# Side-chain replacements in a nanobody against a bacterial ubiquitin-like domain-containing protein

The target was a bacterial ubiquitin-like domain-containing protein.

Target sequence: MPEVNIIIRTADQTRKAEVALDTDNTGSDVIQASVDNWSLPTDTDYSLVNTATGKTLPPNSTLGEYGVKDGDVLEVQPVLVAG

Starting nanobody, numbered sequentially along the chain: EVQLLESGGGEVQPGGSLRLSCAASGFTFSSYYVSWYRQAPGKQREWVSTIALYVNKYYAESVKGRFTISRDNAKNTLYLQMSSLRAEDTAVYYCAKLAYPRDEYFRDEYLYDYWGQGTLVTVKP

Predicted structure:
């Protein structure tokens, strides 16, 4: 399976890593890996945003289907509920 | 007792391919970062690649695009698929288990508490 080399970061940019991922991994796989590897709060929902396009990667879409390319920066953003 | 047993080393021509395996036992394999290191004769041991929890993979710059790390948590096995091999890839390759389940400084060899005996990869001139 082809791999893609990207940067994944938290919204506050205190966490950032250059990672390689299989292109058939999904947005939800990337979010889960970020939660697990960085010990992110588990009582919060997250979305994954491509910072170059401003678009959210749907959790069920693969990186390949979405068209993620080497060097893209993906950001894990908490889903905030206005209250 | 933690054990790591590498296999799959051998002699290969430049441009060739090899697949290394590391059979792990004695710990919860899926809960730990596991890595490949290599040591060429007369040189310091160097980090090659790490696979983290879930899907994240990391590579040394010298092997990006040529090596692919993977793990099979059901079989407690770590793999390194090597392609486009060069003479400078000649080394003993080791698998290693991070001492803690995860650590952002996973490239620091001193954070690994268990190591295999190594498997020799020789890329012929």
């Amino acid at each position: 399976m082809p791999e893609v080399n990207i940067i994944i970061r938290t919204a506050d940019q205190t966490r950032k890593a250059e990672v390689a991922l299989d292109t058939d991994n999904t947005g939800s796989d990337v979010i889960q890996a970020s939660v697990d590897n960085w010990s992110l709060p588990t009582d919060t929902d997250y979305s994954l945003v491509n910072t170059a396009t401003g678009k959210t990667l749907p959790p069920n879409s693969t990186l390949g289907e979405y068209g993620v390319k080497d060097g893209d920066v993906l950001e894990v953003q908490p889903v905030l509920v206005a209250g | 007792e933690v054990q790591l047993l590498e296999s799959g080393g051998g002699e290969v021509q430049p441009g060739g391919s090899l697949r290394l395996s590391c059979a792990a036992s004695g710990f919860t394999f899926s809960s730990y970062y596991v890595s490949w290191y290599r040591q060429a004769p007369g040189k310091q041991r160097e980090w090659v690649s790490t696979i983290a929890l879930y899907v994240n993979k990391y590579y040394a710059e010298s092997v990006k695009g040529r090596f692919t790390i993977s793990r099979d948590n059901a079989k407690n096995t770590l793999y390194l698929q090597m392609s486009s091999l060069r003479a400078e890839d000649t080394a003993v390759y080791y698998c290693a288990k991070l001492a803690y389940p995860r650590d952002e400084y996973f490239r620091d060899e001193y954070l690994y508490d268990y190591w295999g005996q190594g498997t020799l990869v020789t890329v012929k001139p």

Nothing was measured at the bench; all structures and effects on binding were computed predictions.

## Tyr58His

Tyr58, in the nanobody's CDR2, lay against the target's Glu18 and Val19. Histidine was predicted to destabilize the complex severely. No reliable pose emerged, so I could only guess that a more polar ring was unwelcome beside Val19.

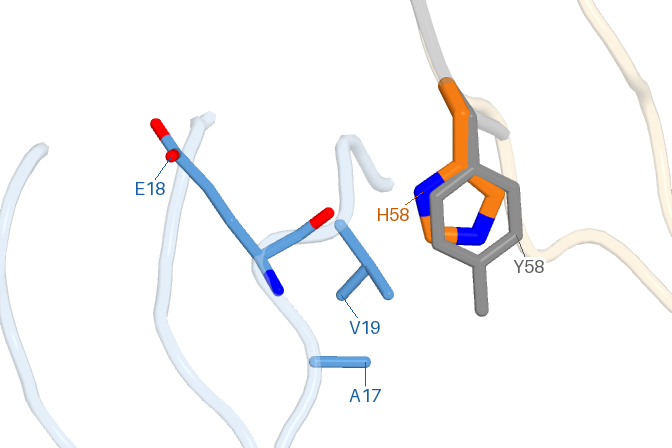
Tyr58His on the earlier design's pose, with the old side chain gray, the new one orange and target Ala17, Glu18 and Val19 blue. The close-ups each come from a single predicted structure, whose polar contacts are dashed; the description keeps to bonds found in a majority of the models.

## Leu53Phe + Arg102Gly

Leu53 in CDR2 and Arg102 in CDR3 both rested against target Asn37. Leu53 also made a backbone hydrogen bond to it, while Arg102 hydrogen-bonded to target Ser39 and the backbone of Asp36. The pair was flagged for a large predicted loss of affinity. The binder could not be placed with confidence, and either the bulkier ring or the missing arginine might have been responsible.

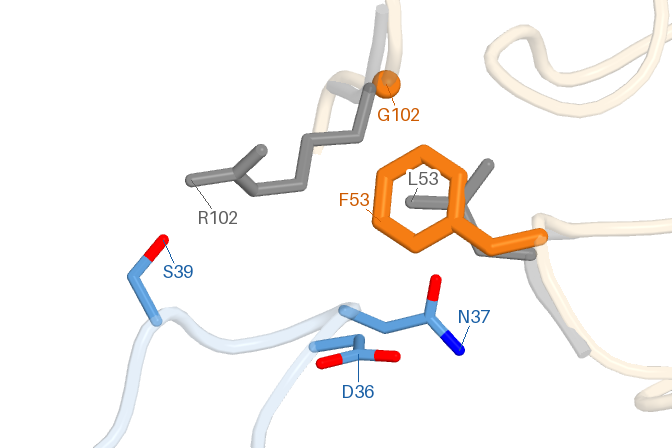
Leu53Phe + Arg102Gly on the earlier pose, near target Asp36, Asn37 and Ser39.

## Ala52Leu

Ala52 in CDR2 only grazed target Asn37. Leucine pushed predicted binding downward. It made fuller contact with Asn37, but the binder's Tyr58 came off target Glu18, and its Arg102 lost the hydrogen bond to Ser39. The extra bulk probably fitted only by disturbing the surrounding interface.

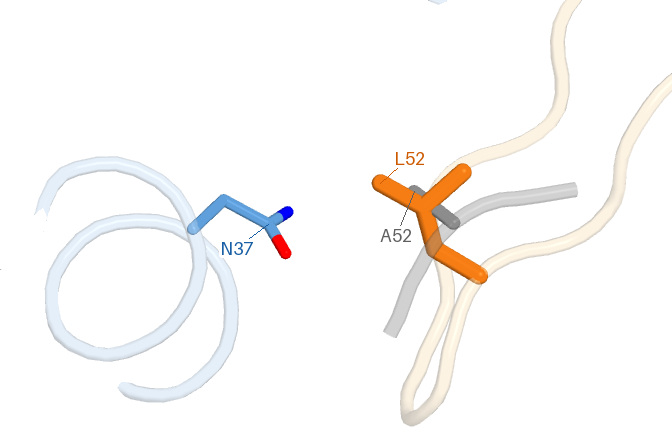
Ala52Leu beside target Asn37.

## Ala52Asn

This candidate put asparagine in place of the same alanine next to target Asn37. The modelled complex was far less stable than the starting one, and had no dependable geometry. With a hydrophobic and a polar replacement both losing to alanine, I inferred that the position had little room.

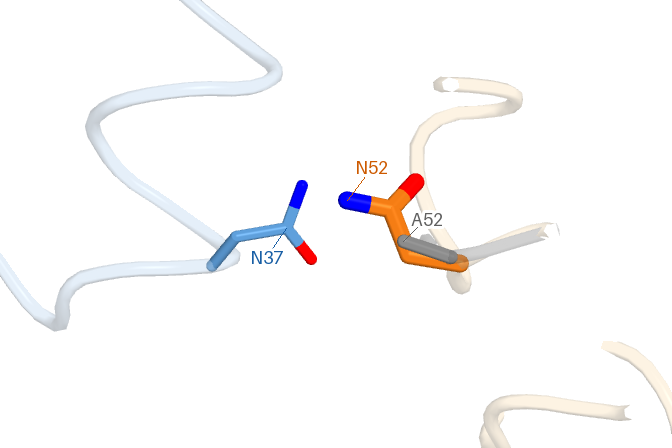
Ala52Asn on the earlier pose, beside target Asn37.

## Tyr54Leu

Tyr54 in CDR2 lay over Gln32 and Ala33, along the target's helix. For leucine, the prediction signalled a steep drop in affinity. The pose was too uncertain for contacts to explain why.

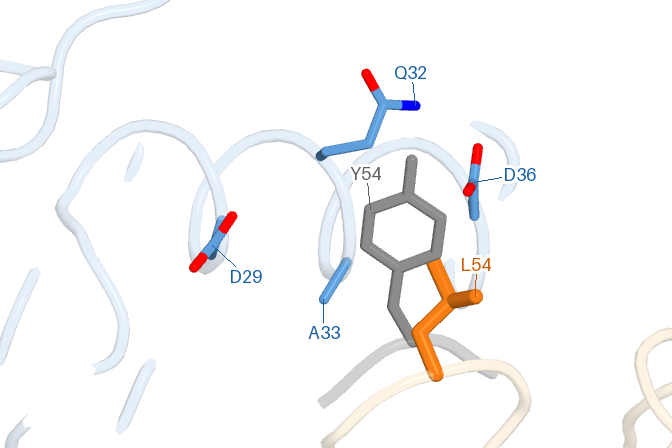
Tyr54Leu on the earlier pose, with target Asp29, Gln32, Ala33 and Asp36.

## Leu53Thr + Tyr59His

The binder's Leu53 engaged target Asn37, while Tyr59 in CDR2 hydrogen-bonded to target Glu3 and leaned on both Glu3 and Ala20. Together, the replacements drove computed binding sharply downward. There was no trustworthy pose. Both new side chains were shorter and may have failed to reach their partners, but their effects could not be separated.

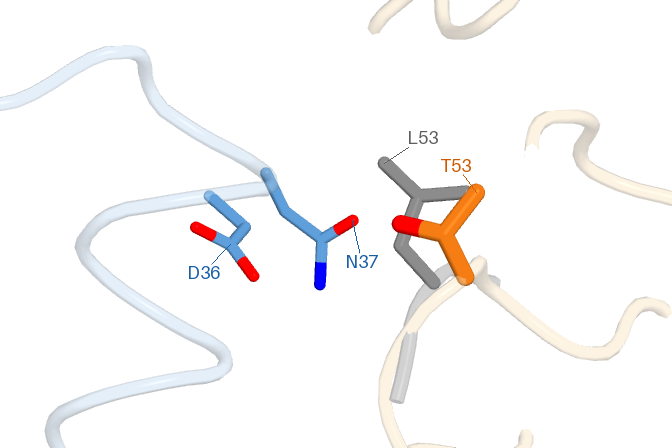
Leu53Thr on the earlier pose, with target Asp36 and Asn37.

## Tyr58Val

Here valine replaced the binder tyrosine that covered target Glu18 and Val19. It was predicted to stabilize the complex, and this candidate became the best design so far. Val58 merely brushed Glu18, so added contact did not explain the gain. Valine favors an extended backbone more than histidine does, and may have steadied the stretch where neighboring Lys57 paired with the target's strand.

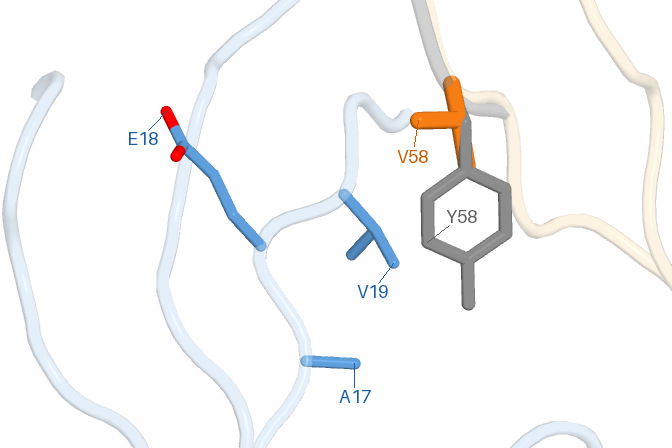
Tyr58Val with target Ala17, Glu18 and Val19.

## Val55Tyr + Asn56Val

In CDR2 of the design now carrying Val58, Val55 nestled among target Leu21, Asn25 and Asp29, and Asn56 touched Val19. This pair raised a warning of much weaker predicted affinity. No clear binding mode was found. Tyrosine may have overfilled the space at 55, although the change at 56 could also have contributed.

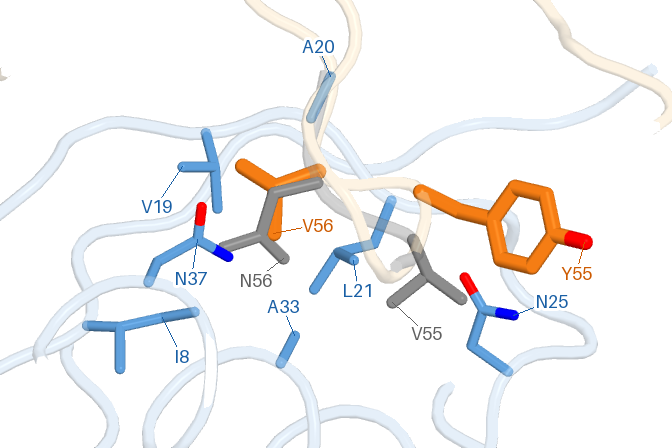
Val55Tyr + Asn56Val on the earlier pose, with target residues including Val19, Leu21 and Asn25.

## Tyr54Asn + Asn56Gly

By now the binder's Tyr54 hydrogen-bonded to target Asp29 and lay along Asp29, Gln32 and Ala33; its Asn56 still met Val19. Basically, these replacements sent predicted binding far downward. The pose was unresolved, leaving a polar group at 54 and a looser backbone at 56 as possible causes.

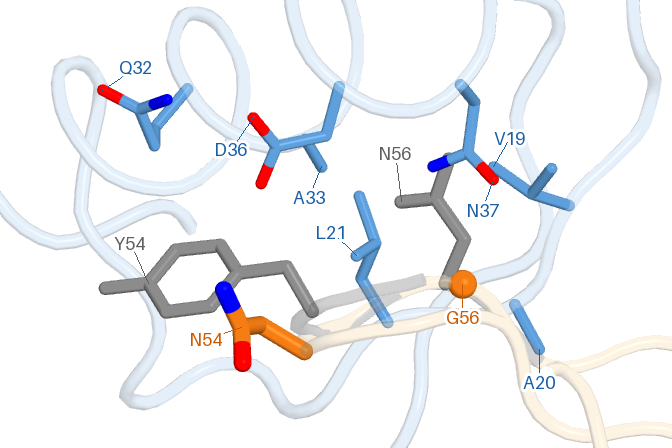
Tyr54Asn + Asn56Gly on the earlier pose, with target residues including Val19, Gln32 and Ala33.

## Tyr54Asn + Val55Leu

The binder's Tyr54 and Val55 shared target Asp29, with the valine also reaching Leu21 and Asn25. Replacing both greatly destabilized the modelled complex, and no new contacts could be trusted. Asparagine at 54 had now appeared in two poor candidates, but never alone, so it remained only a suspect.

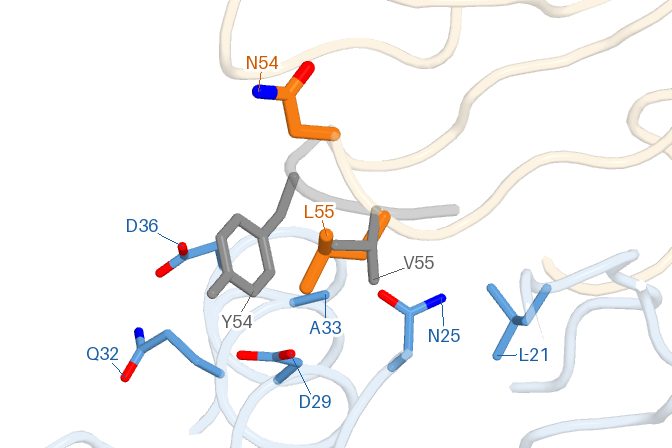
Tyr54Asn + Val55Leu with target residues including Leu21, Asn25, Asp29 and Gln32.

## Asn56Phe + Tyr110Asn

The binder's Asn56 touched only target Val19, and Tyr110 in CDR3 had no lasting contact with the target. The prediction pointed to an affinity gain, and both replacements joined Val58 in the best design so far.

Phe56 reached Ile8, Val19 and Leu21 on the target's strands and Ala33, Ser34 and Asn37 on its helix, while Asn110 stayed clear. The ring probably filled a largely hydrophobic groove between sheet and helix, burying surface that a small amide could not. That made it the likelier contributor, although it was not tried alone.

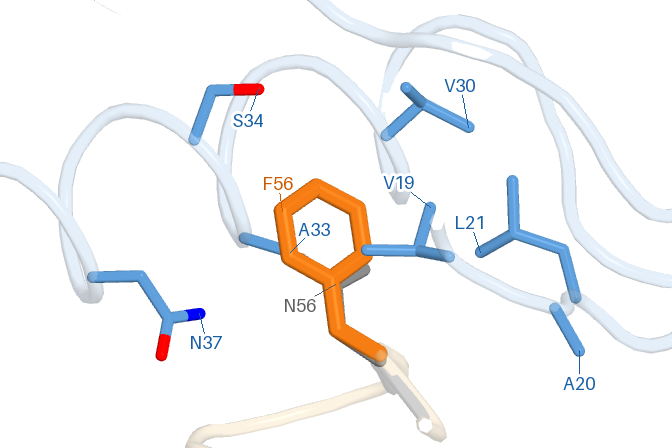
Asn56Phe among target residues including Val19, Leu21, Ala33, Ser34 and Asn37.

## Tyr54Arg + Lys57Leu

The binder's Tyr54 still lay along the helix, bonded to target Asp29. Lys57 in CDR2 formed salt bridges with target Glu3 and Asp22 and sat against Ala20, with a hydrogen bond joining their backbones. The two replacements pulled computed binding steeply down. No convincing pose remained. Losing the salt bridges was a plausible cause, though the arginine could have shared the blame.

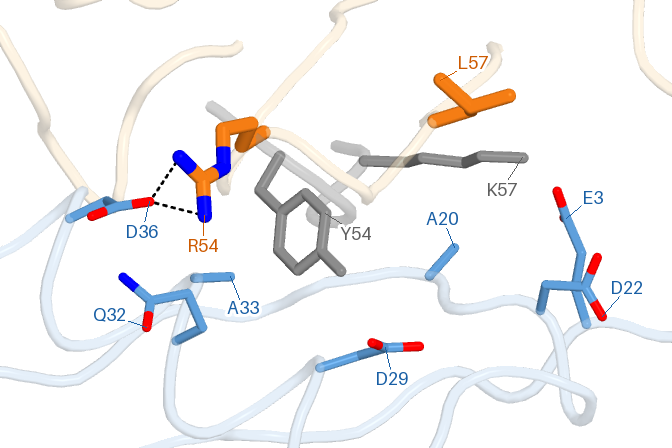
Tyr54Arg + Lys57Leu with target residues including Glu3, Ala20, Asp22 and Asp29.

## Phe29Val + Tyr54Gly

Phe29 in the binder's CDR1 made no consistent target contact, whereas Tyr54 covered target Asp29, Gln32 and Ala33. The outcome was a more stable predicted complex, and both replacements were carried into the best design so far.

Gly54 only skimmed Ala33, but the binder's Tyr33 now pressed against target Asn37, and its Val55 reached Val30. Glycine allows backbone angles that other residues resist, so it may have let the loop settle in a way leucine could not. An indirect effect of Val29 on CDR1 was also possible.

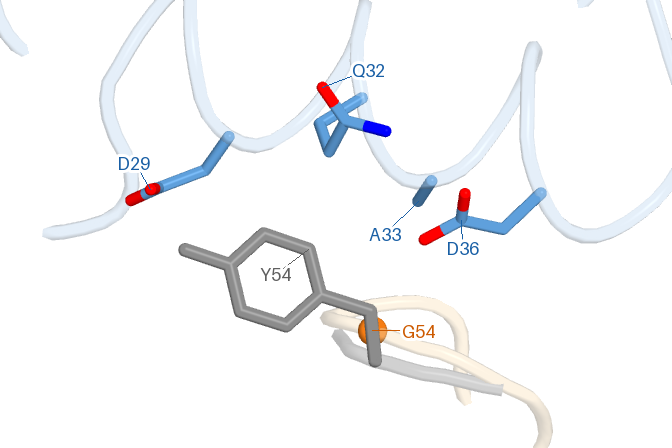
Tyr54Gly with target Asp29, Gln32, Ala33 and Asp36.

## Arg102Gln

The binder's Arg102 rested on target Asn37 and hydrogen-bonded to Ser39. Glutamine registered as roughly neutral for predicted affinity, and arginine was retained. Gln102 kept the Asn37 contact without the hydrogen bond, suggesting that neither that bond nor the positive charge contributed much here.

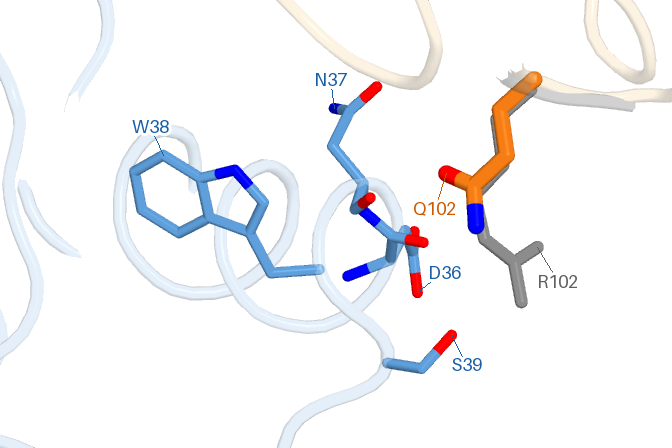
Arg102Gln with target Asp36, Asn37, Trp38 and Ser39.

## Tyr33His + Tyr105Glu

Tyr33 in CDR1 lay against target Asn37 and hydrogen-bonded to it; Tyr105 in CDR3 had no regular partner on the target. The pair moved predicted binding downward. His33 scarcely reached Asn37, and the binder's Phe56 lost touch with it too. A salt bridge gained between binder Glu104 and target Arg15 did not compensate. I suspected the loosened hold on Asn37, without being able to exclude Glu105.

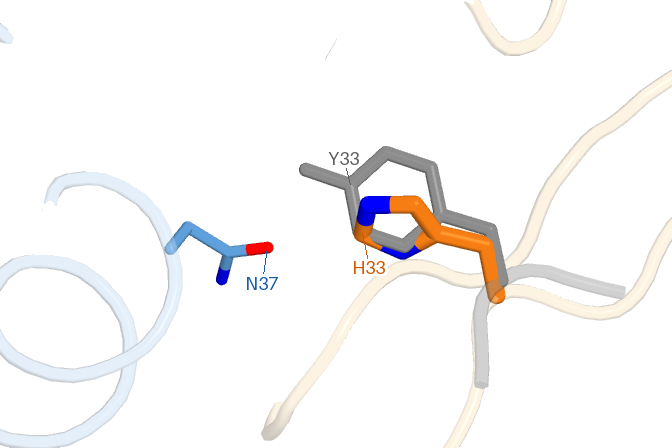
Tyr33His beside target Asn37.

## Phe56Met + Tyr59Asn

The binder's Phe56 spanned the groove between sheet and helix, and its Tyr59 engaged target Glu3 and Ala20. Exchanging both rings was predicted to destabilize the complex badly. The binder found no settled position. Flexible methionine may have filled the groove less well, or asparagine may have fallen short of Glu3.

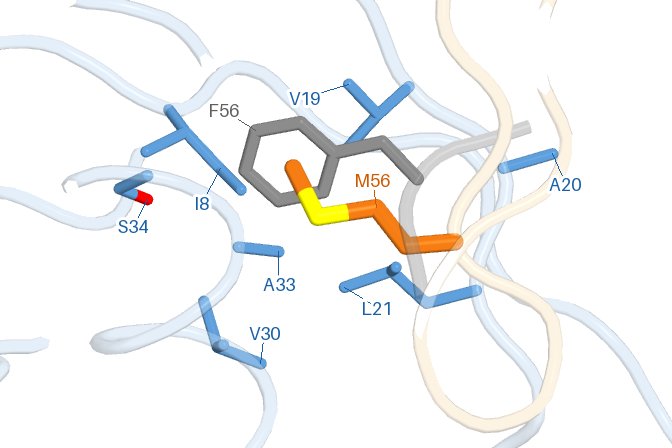
Phe56Met among target residues including Ile8, Val19, Leu21 and Ala33.

## Lys57Leu

This time the binder lysine bridging target Glu3 and Asp22 was replaced alone. The calculation flagged a major affinity loss and gave no credible pose. Leucine could in principle still make the backbone bond to Ala20, so the likely cost was putting an uncharged, hydrophobic side chain between two carboxylates.

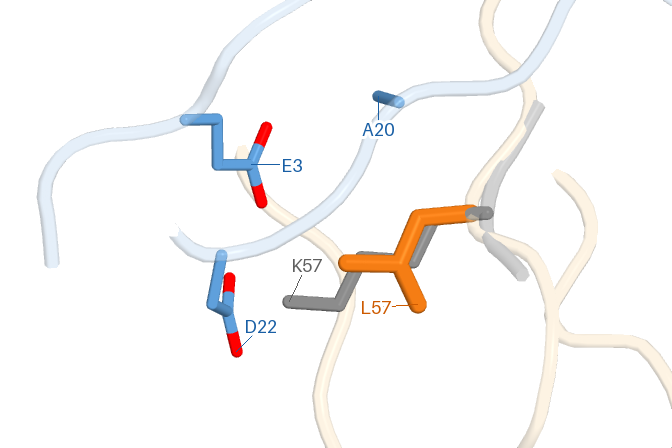
Lys57Leu on the earlier pose, with target Glu3, Ala20 and Asp22.

## Ala99Lys

Ala99 in CDR3 had no persistent contact with the target. Lysine moved predicted binding essentially nowhere and was not kept. It found no steady partner either, presumably because its charge lay too far from the target's acidic residues.

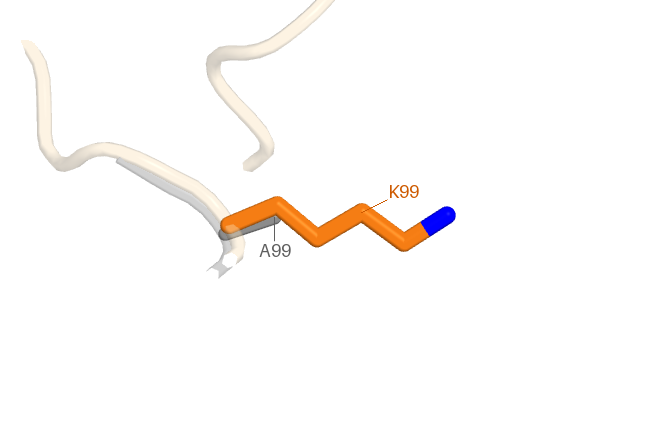
Ala99Lys, with no target residue close enough to be drawn.

## Leu53Tyr

The binder's Leu53 lay against target Asp36 and Asn37, with a backbone hydrogen bond to the latter. Tyrosine left the modelled complex far less stable. It touched only Asp36, the hydrogen bond was gone, and the binder's Tyr33 no longer pressed on Asn37. The larger ring probably pried this region away from the helix, consistent with the poor result for the pair containing Phe53.

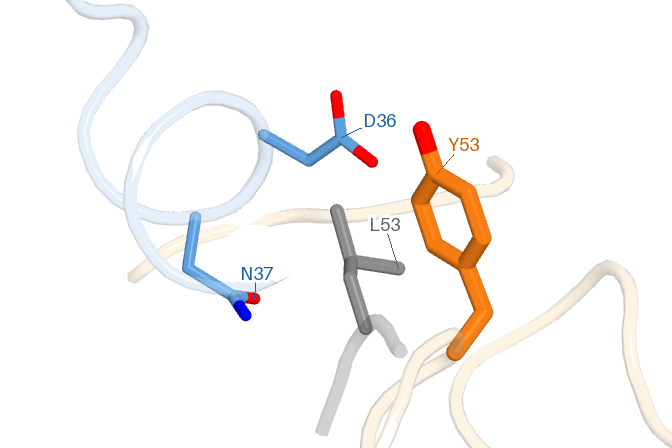
Leu53Tyr with target Asp36 and Asn37.

## The resulting design and what the target favored

The best design overall carried Phe29Val + Tyr54Gly + Asn56Phe + Tyr58Val + Tyr110Asn. It ranked far above the start in predicted binding, and its interface was modelled with confidence.

Its sequence: EVQLLESGGGEVQPGGSLRLSCAASGFTVSSYYVSWYRQAPGKQREWVSTIALGVFKVYAESVKGRFTISRDNAKNTLYLQMSSLRAEDTAVYYCAKLAYPRDEYFRDENLYDYWGQGTLVTVKP

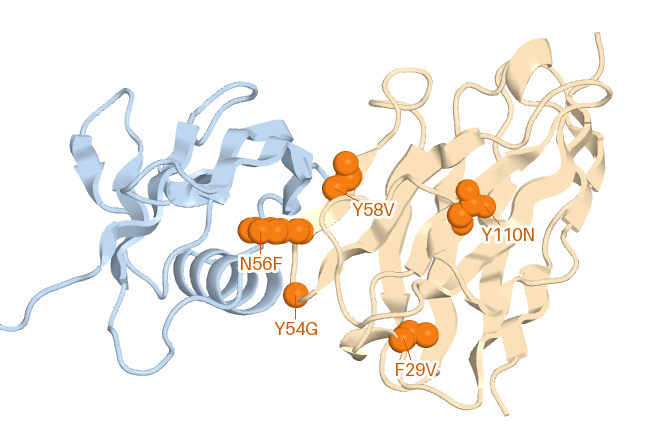
The whole final complex, with the target pale blue, the binder pale orange and the side chains that differ from the start as orange spheres.

The predictions favored an interface carried mainly by CDR2. At its center they preferred a large hydrophobic ring at 56, between the target's sheet and helix, beside a compact Val55. Along the strands, they favored a positive Lys57 between target Glu3 and Asp22, with Tyr59 supplying a ring and a hydrogen bond to Glu3. Framework Lys64 kept a salt bridge to target Glu18, though it was never varied.

Around target Asn37, the favored binder residues were a small Ala52, an aliphatic Leu53 and a hydrogen-bonding Tyr33, while position 102 accepted arginine or glutamine. Valine at 58 and glycine at 54 were preferred despite making little contact, perhaps for the shape they gave the loop. The evidence for Tyr33, Gly54, Val55, Phe56 and Tyr59 came from paired replacements and was therefore less direct.

The predictions argued against added bulk at 52 or 53, leucine at 54, histidine at 58, and trading the charge at 57 for a hydrophobic side chain.